# Fitting a nanobody to a DUF5655 domain

The site on this bacterial DUF5655 domain-containing protein is largely helical and mixes charged side chains with hydrophobic ones. A binder must cover the greasy parts without stranding a charge. The structures and effects described here are unverified computational predictions.

Target: MGNHVEIETFIDQWPESSNGCQAVFSRLYDFLKRLSGTRIEFHARPGITYSLRGVPQNDSHYPLFVMIDVIDDQPRWLSVCFYEQLVNDAEGRGDTVPGGLLGEDGLCFDVESEDEELIHYLMQLIAEACEAVGE

Starting nanobody: QVQLAETGGGLVQPGGARTLSCAASESFDNFDVVGWYRQAPGKPRELVAEILGKTFKNYGDSLKGRFTISRDNAANTVNLQMNNLAPEDTALYYCNAGRYIPSGSEDYWGQGTQVTVSS

The two are predicted to dock like this:
Amino acid sequence: MGNHVEIETFIDQWPESSNGCQAVFSRLYDFLKRLSGTRIEFHARPGITYSLRGVPQNDSHYPLFVMIDVIDDQPRWLSVCFYEQLVNDAEGRGDTVPGGLLGEDGLCFDVESEDEELIHYLMQLIAEACEAVGE
Amino acid sequence: QVQLAETGGGLVQPGGARTLSCAASESFDNFDVVGWYRQAPGKPRELVAEILGKTFKNYGDSLKGRFTISRDNAANTVNLQMNNLAPEDTALYYCNAGRYIPSGSEDYWGQGTQVTVSS
Repeated sequence: MGNHVEIETFIDQWPESSNGCQAVFSRLYDFLKRLSGTRIEFHARPGITYSLRGVPQNDSHYPLFVMIDVIDDQPRWLSVCFYEQLVNDAEGRGDTVPGGLLGEDGLCFDVESEDEELIHYLMQLIAEACEAVGE
Repeated sequence: QVQLAETGGGLVQPGGARTLSCAASESFDNFDVVGWYRQAPGKPRELVAEILGKTFKNYGDSLKGRFTISRDNAANTVNLQMNNLAPEDTALYYCNAGRYIPSGSEDYWGQGTQVTVSS
């Protein structure tokens, strides 16, 4: 659906960096692609952010279930955001960011390295959000 | 060296039901994806059902409703309930578990358990 060639090109053209965020973004993208009943949107603002969004295929109260933003700093890093109502952050790892999710408050996670525990925790939250948005 | 072991296969009459179970040598919580595939003779292996991120369930085409995947955390098993079985469901059923890693993915497969639907 949609933007996969553009997203894969974006990953391939990622500036070289030692922090591993290209690999993290690619892993989260591969996981996101596997979720049935969803679409992926990609919104690029070069030099500022590149927004990968998981979107429910049918109409929902929420416009997306996850937003994975690449912050175009040196080096690049990721901000992964959810609406608080879609996930249970049982480990308390996220921060509420006022207006951080399409003008609404978001529960957001900063990813600045290949933190394996955080990455797998985020996959769990993405799956939870995807399920919740379809209810 | 993850070991997956399927049980519950066998001969079933059309319209019957059967539950398959997959046990693992380590906690299923260590995987991003767990599930069931099947392969009939002369056909490609196909997805039956899987659980992503411990909660989200995918099913193969036209199997949702008849087949249900679940986890039993206390038993550390991944189970497949199959209802209203038809000869077309005859296949070798495989447990699969996978994890995303920096170098791609790691996937583990069981040896499979045969389900045969006959008249």

Each chain is numbered sequentially. Substitutions are in the nanobody, and each mutant is compared with the parent, the best design so far.

## G53N + F56I + Y100F + I101F

Binder F56 packs against target L35, A127, C130 and E131. Y100 hydrogen-bonds to target R27 and R34, while G53 and I101 make only glancing contact. With these substitutions in place, the target is predicted to be engaged far worse. No reliable complex emerges, so the cause is unclear.

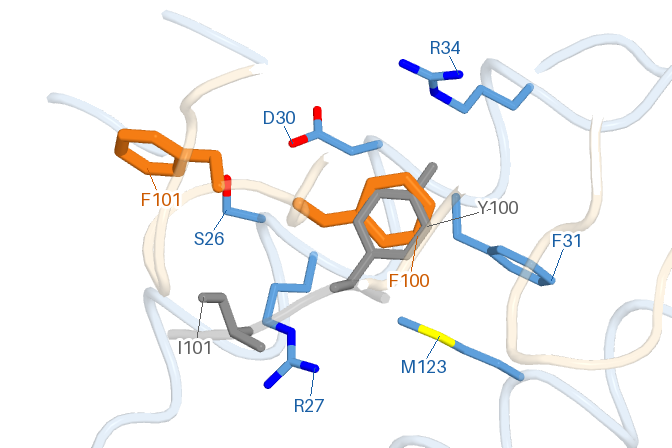
Y100F and I101F near target R27, F31 and R34, with old side chains gray, new ones orange and target residues blue. Throughout, dashed lines are the polar contacts of just the one model drawn; some don't hold up in repeat predictions, and the text doesn't count them.

## D32N + P102S

Binder D32 hydrogen-bonds to target H120 and packs against H120 and M123; P102 rests on target E114. If both substitutions are made, binding is likely to be better, and this mutant becomes the parent.

N32 keeps the hydrogen bond, while S102 only brushes the target. Binder D29 and T55 gain hydrogen bonds to target H120 and E131. Neutral asparagine may sit more comfortably beside hydrophobic M123, though neither substitution is tested alone.

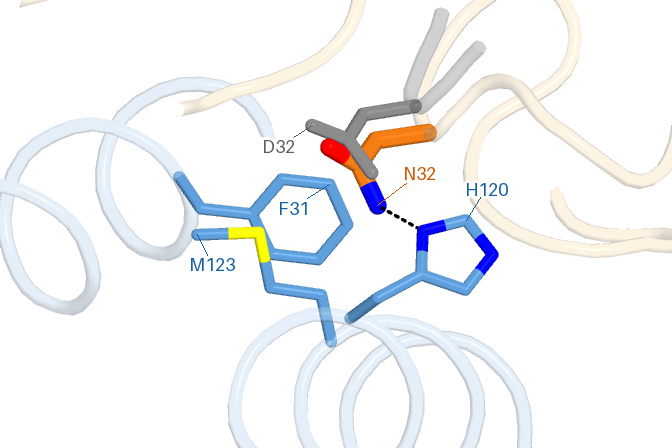
D32N beside target F31, H120 and M123.

## L52M + F56Y + N58D + Y100V

Binder L52, F56 and Y100 cover hydrophobic target residues, including F31 and L35, and N58 hydrogen-bonds to target R34 and S36. This set is notable because it severely impairs predicted binding. The model cannot place the mutant dependably, leaving the responsible substitution unknown.

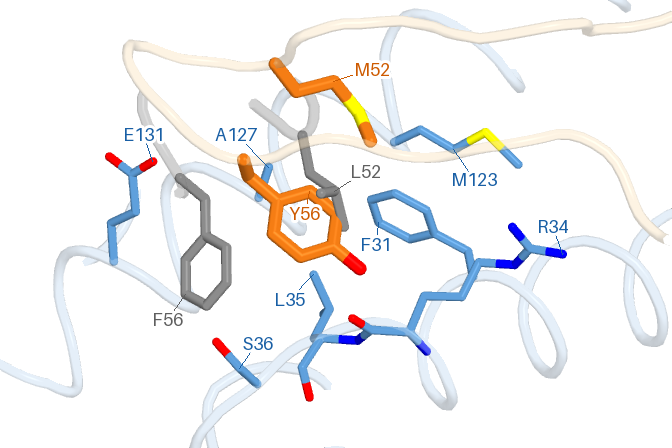
F56Y and L52M near target F31, L35 and A127.

## D29Y + E50D

Binder D29 bonds to target H120 through its backbone, and E50 forms a salt bridge with target R34. This pair greatly weakens predicted binding. Both interactions survive, although binder F56 loses target A127. Shorter aspartate might strain the bridge, but the contacts hardly explain so large a drop.

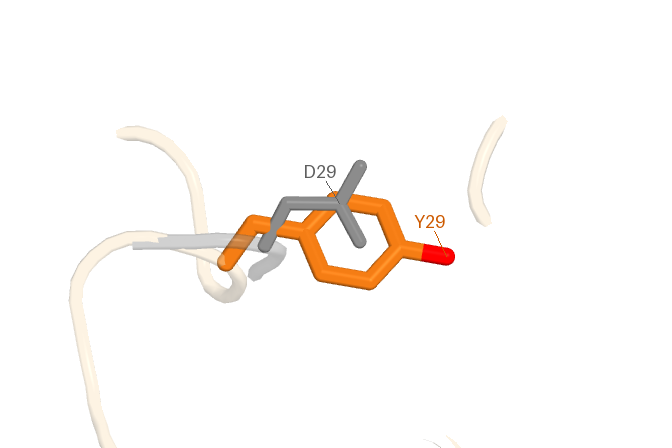
D29Y, with no target residue close enough to draw.

## F56L + N58Q

Binder F56 lies against target L35, A127, C130 and E131, while N58 bonds to target S36 and the backbone of R34. Upon substitution, the complex is expected to form more readily, giving a new parent.

L56 keeps all but L35, which binder L52 also releases. Q58 preserves the hydrogen bonds and adds packing against S36, plausibly because its extra methylene extends its reach.

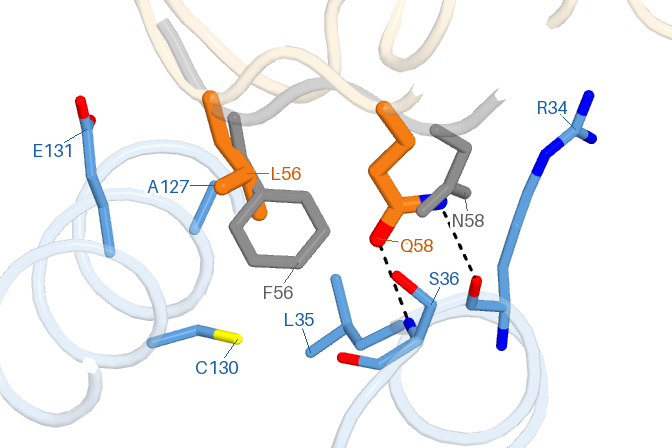
F56L and N58Q near target R34, S36, A127 and E131.

## Q58N + I101V

Binder Q58 bonds to target R34 and S36, whereas I101 just grazes target R27. These substitutions likely make the nanobody a much looser binder.

V101 still grazes R27, but N58 loses the bonds to the target backbone and the packing on S36. Binder Y37 also loses a hydrogen bond to R34. This suggests the longer amide matters in this parent, though I101V may contribute.

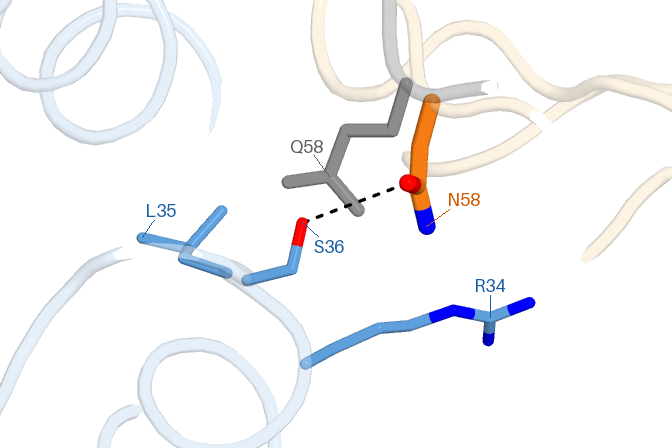
Q58N beside target R34, L35 and S36.

## F31Q + S102K

The binder's own F31 lightly touches target H120, and in this parent S102 hydrogen-bonds to target E114. With both replaced, modelled engagement is far worse.

Q31 remains peripheral, K102 finds no stable partner despite the nearby glutamate, and the nanobody shifts. Lysine may be too long here, or the lost phenylalanine may have supported CDR1.

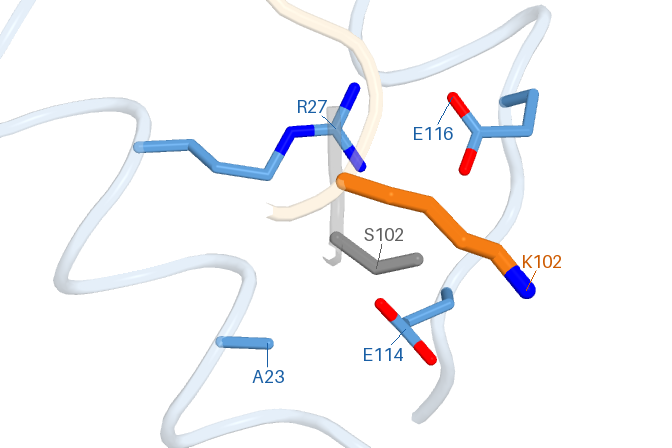
S102K near target R27, E114 and E116.

## V33S + E50L + Y100R + I101Y

Binder V33, E50 and Y100 all contact target R34, and I101 skims R27. If these substitutions are made, binding is likely to be far poorer. No credible arrangement is found. Removing an acid while adding arginine near two target arginines is plausibly unfavorable.

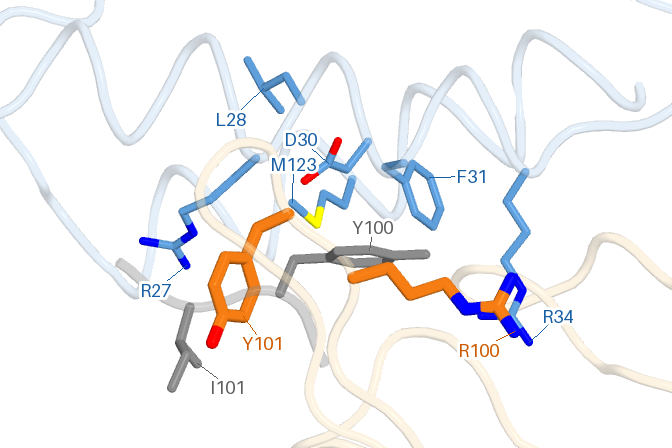
Y100R and I101Y, laid onto the earlier design's pose, near target R27, F31 and R34.

## L56I + S102T

Binder L56 packs against target A127, C130 and E131; S102 bonds to target E114. The pair merits attention because it sharply impairs predicted binding, leaving no trustworthy complex. Both new residues branch at the beta carbon, which may crowd the backbone.

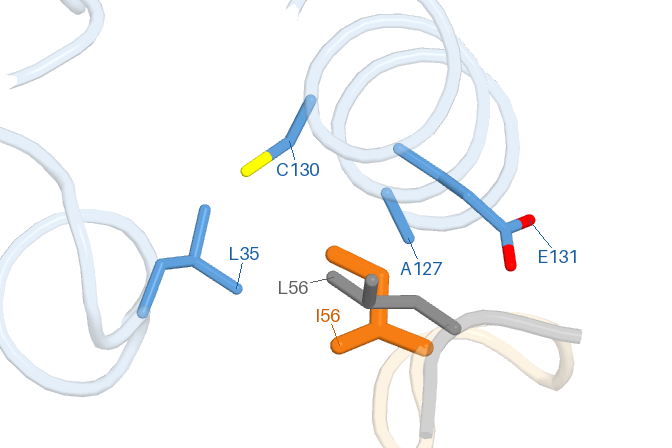
L56I near target A127, C130 and E131.

## L56I + Y100L

Binder L56 touches target A127, C130 and E131. Y100 spans target R27, D30, F31 and M123 and bonds to R34. Together these substitutions strongly weaken computed binding.

I56 loses E131, and L100 retains only F31, M123 and its backbone bond to R27. Binder Y37 and T55 lose hydrogen bonds too, suggesting a poorer fit across the site.

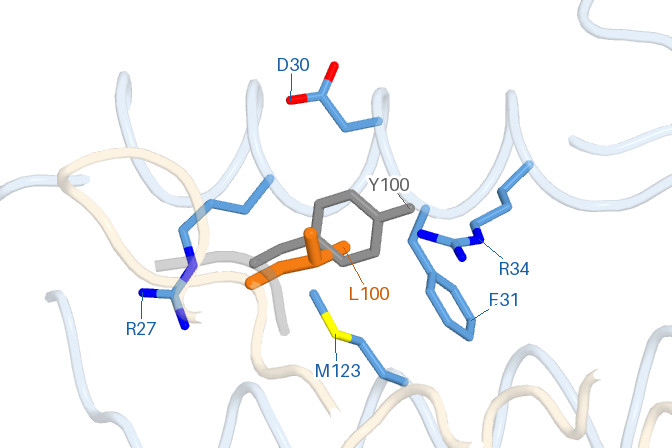
Y100L among target R27, F31, R34 and M123.

## N32Q + G53S + Y100L + I101A

Binder N32 bonds to target H120 and, like Y100, packs against target F31 and M123; G53 and I101 are marginal contacts. Upon substitution, the complex is predicted to form far less readily.

Q32 holds only H120, L100 packs only against F31, and binder D29, K54 and T55 lose contacts. Uncovering hydrophobic M123 may be part of the cost.

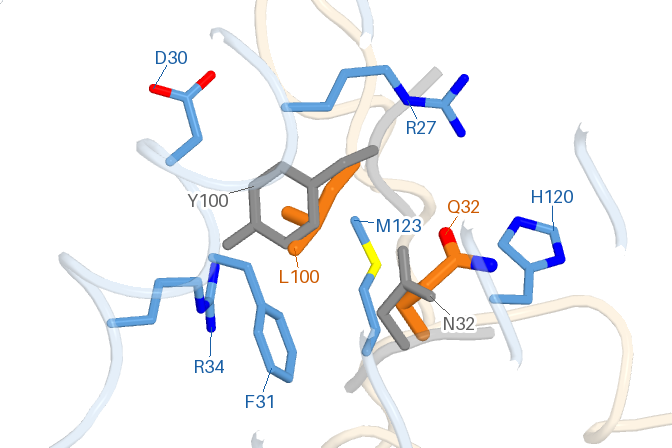
Y100L and N32Q near target F31, H120 and M123.

## N30E + E50M + L52F + Y100L

Binder N30 brushes target H120, E50 pairs with target R34, and L52 and Y100 both touch target F31. This combination likely makes a far looser binder, and its position is unresolved. Methionine cannot form the salt bridge, which is one possible cause.

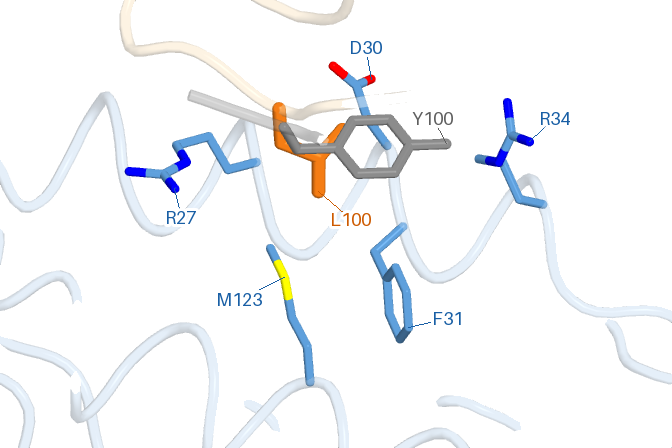
Y100L near target R27, F31 and R34.

## D29L + K54L + T55S + Y100I

Binder D29 bonds to target H120, K54 packs against Q124, T55 bonds to E131, and Y100 reaches from R27 to M123. With these substitutions in place, the target is predicted to be engaged better, and this mutant becomes the parent.

L29, L54 and S55 preserve their contacts. I100 keeps the backbone bond to R27 and packs against R27 and M123, so tyrosine's bond to R34 appears dispensable. Replacing two charges with leucines may lower the cost of shedding water, but no substitution can be credited individually.

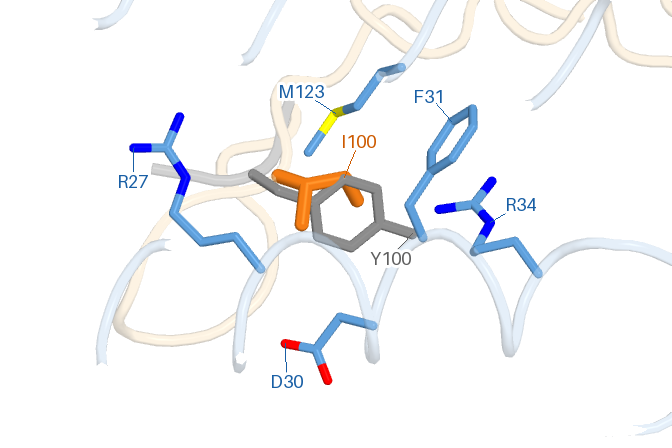
Y100I among target R27, F31, R34 and M123.

## V33D + L54K + L56I + I101T

Binder V33 packs against target R34, L54 against Q124 and L56 against A127, C130 and E131; I101 skims R27 and D30. If all four change, binding is likely to be much poorer. No convincing complex results, perhaps because two charges replace nonpolar contacts, although L56I is also present.

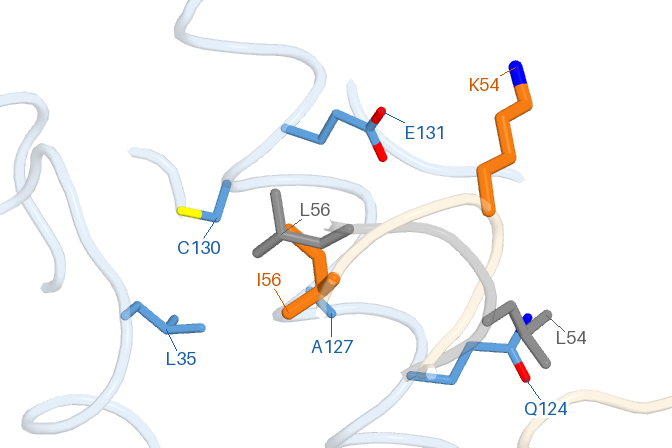
L56I and L54K near target Q124, A127 and E131.

## L54I + S55D + L56I + S102T

Binder L54 and L56 lie along the target helix bearing Q124 and A127, while S55 and S102 bond to target E131 and E114. This set is instructive because it heavily impairs predicted binding, and the model settles on no placement. D55 could repel E131, and isoleucine at 56 again accompanies a loss.

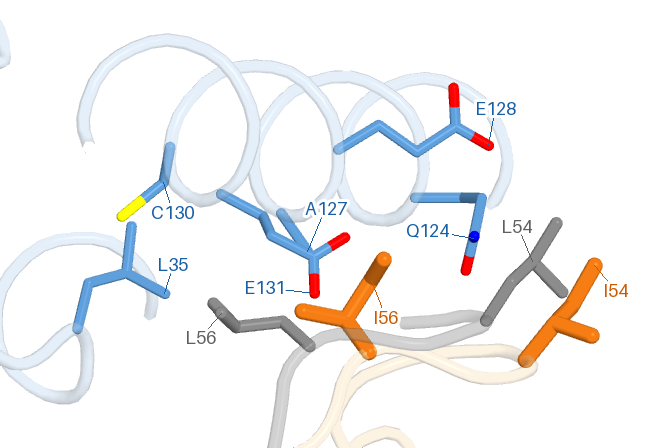
L56I and L54I near target Q124, A127 and E131.

## What this target favors

The best design carries D29L + D32N + K54L + T55S + F56L + N58Q + Y100I + P102S and is predicted to bind far better than the starting nanobody, with a confidently modelled interface.

Final nanobody: QVQLAETGGGLVQPGGARTLSCAASESFLNFNVVGWYRQAPGKPRELVAEILGLSLKQYGDSLKGRFTISRDNAANTVNLQMNNLAPEDTALYYCNAGRIISSGSEDYWGQGTQVTVSS

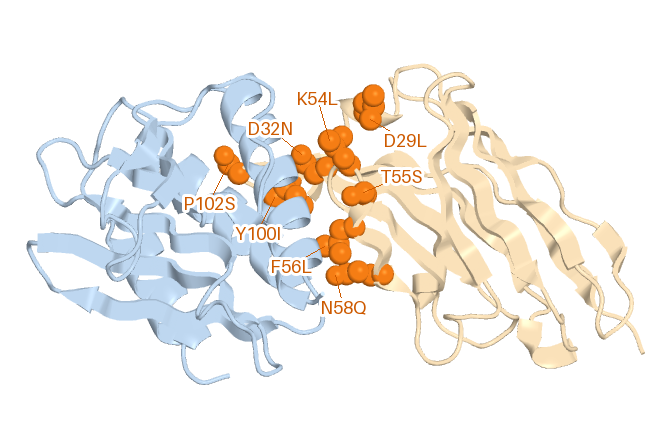
The final complex, with the target pale blue, the binder pale orange and changed side chains as orange spheres.

The predictions favor surrounding target R34 with glutamate at binder position 50, nonpolar V33 and L52, and glutamine at 58, which also reaches target S36. They favor asparagine at 32 against target H120 and M123, leucines at 54 and 56 along the helix, and isoleucine at 100 against R27 and M123. Small serines at 55 and 102 suit target E131 and E114, while position 29 binds through its backbone.

They argue against replacing E50, shortening Q58, or using isoleucine at 56, leucine at 100, or anything larger than serine at 102. These warnings all come from combined substitutions, so each remains an inference.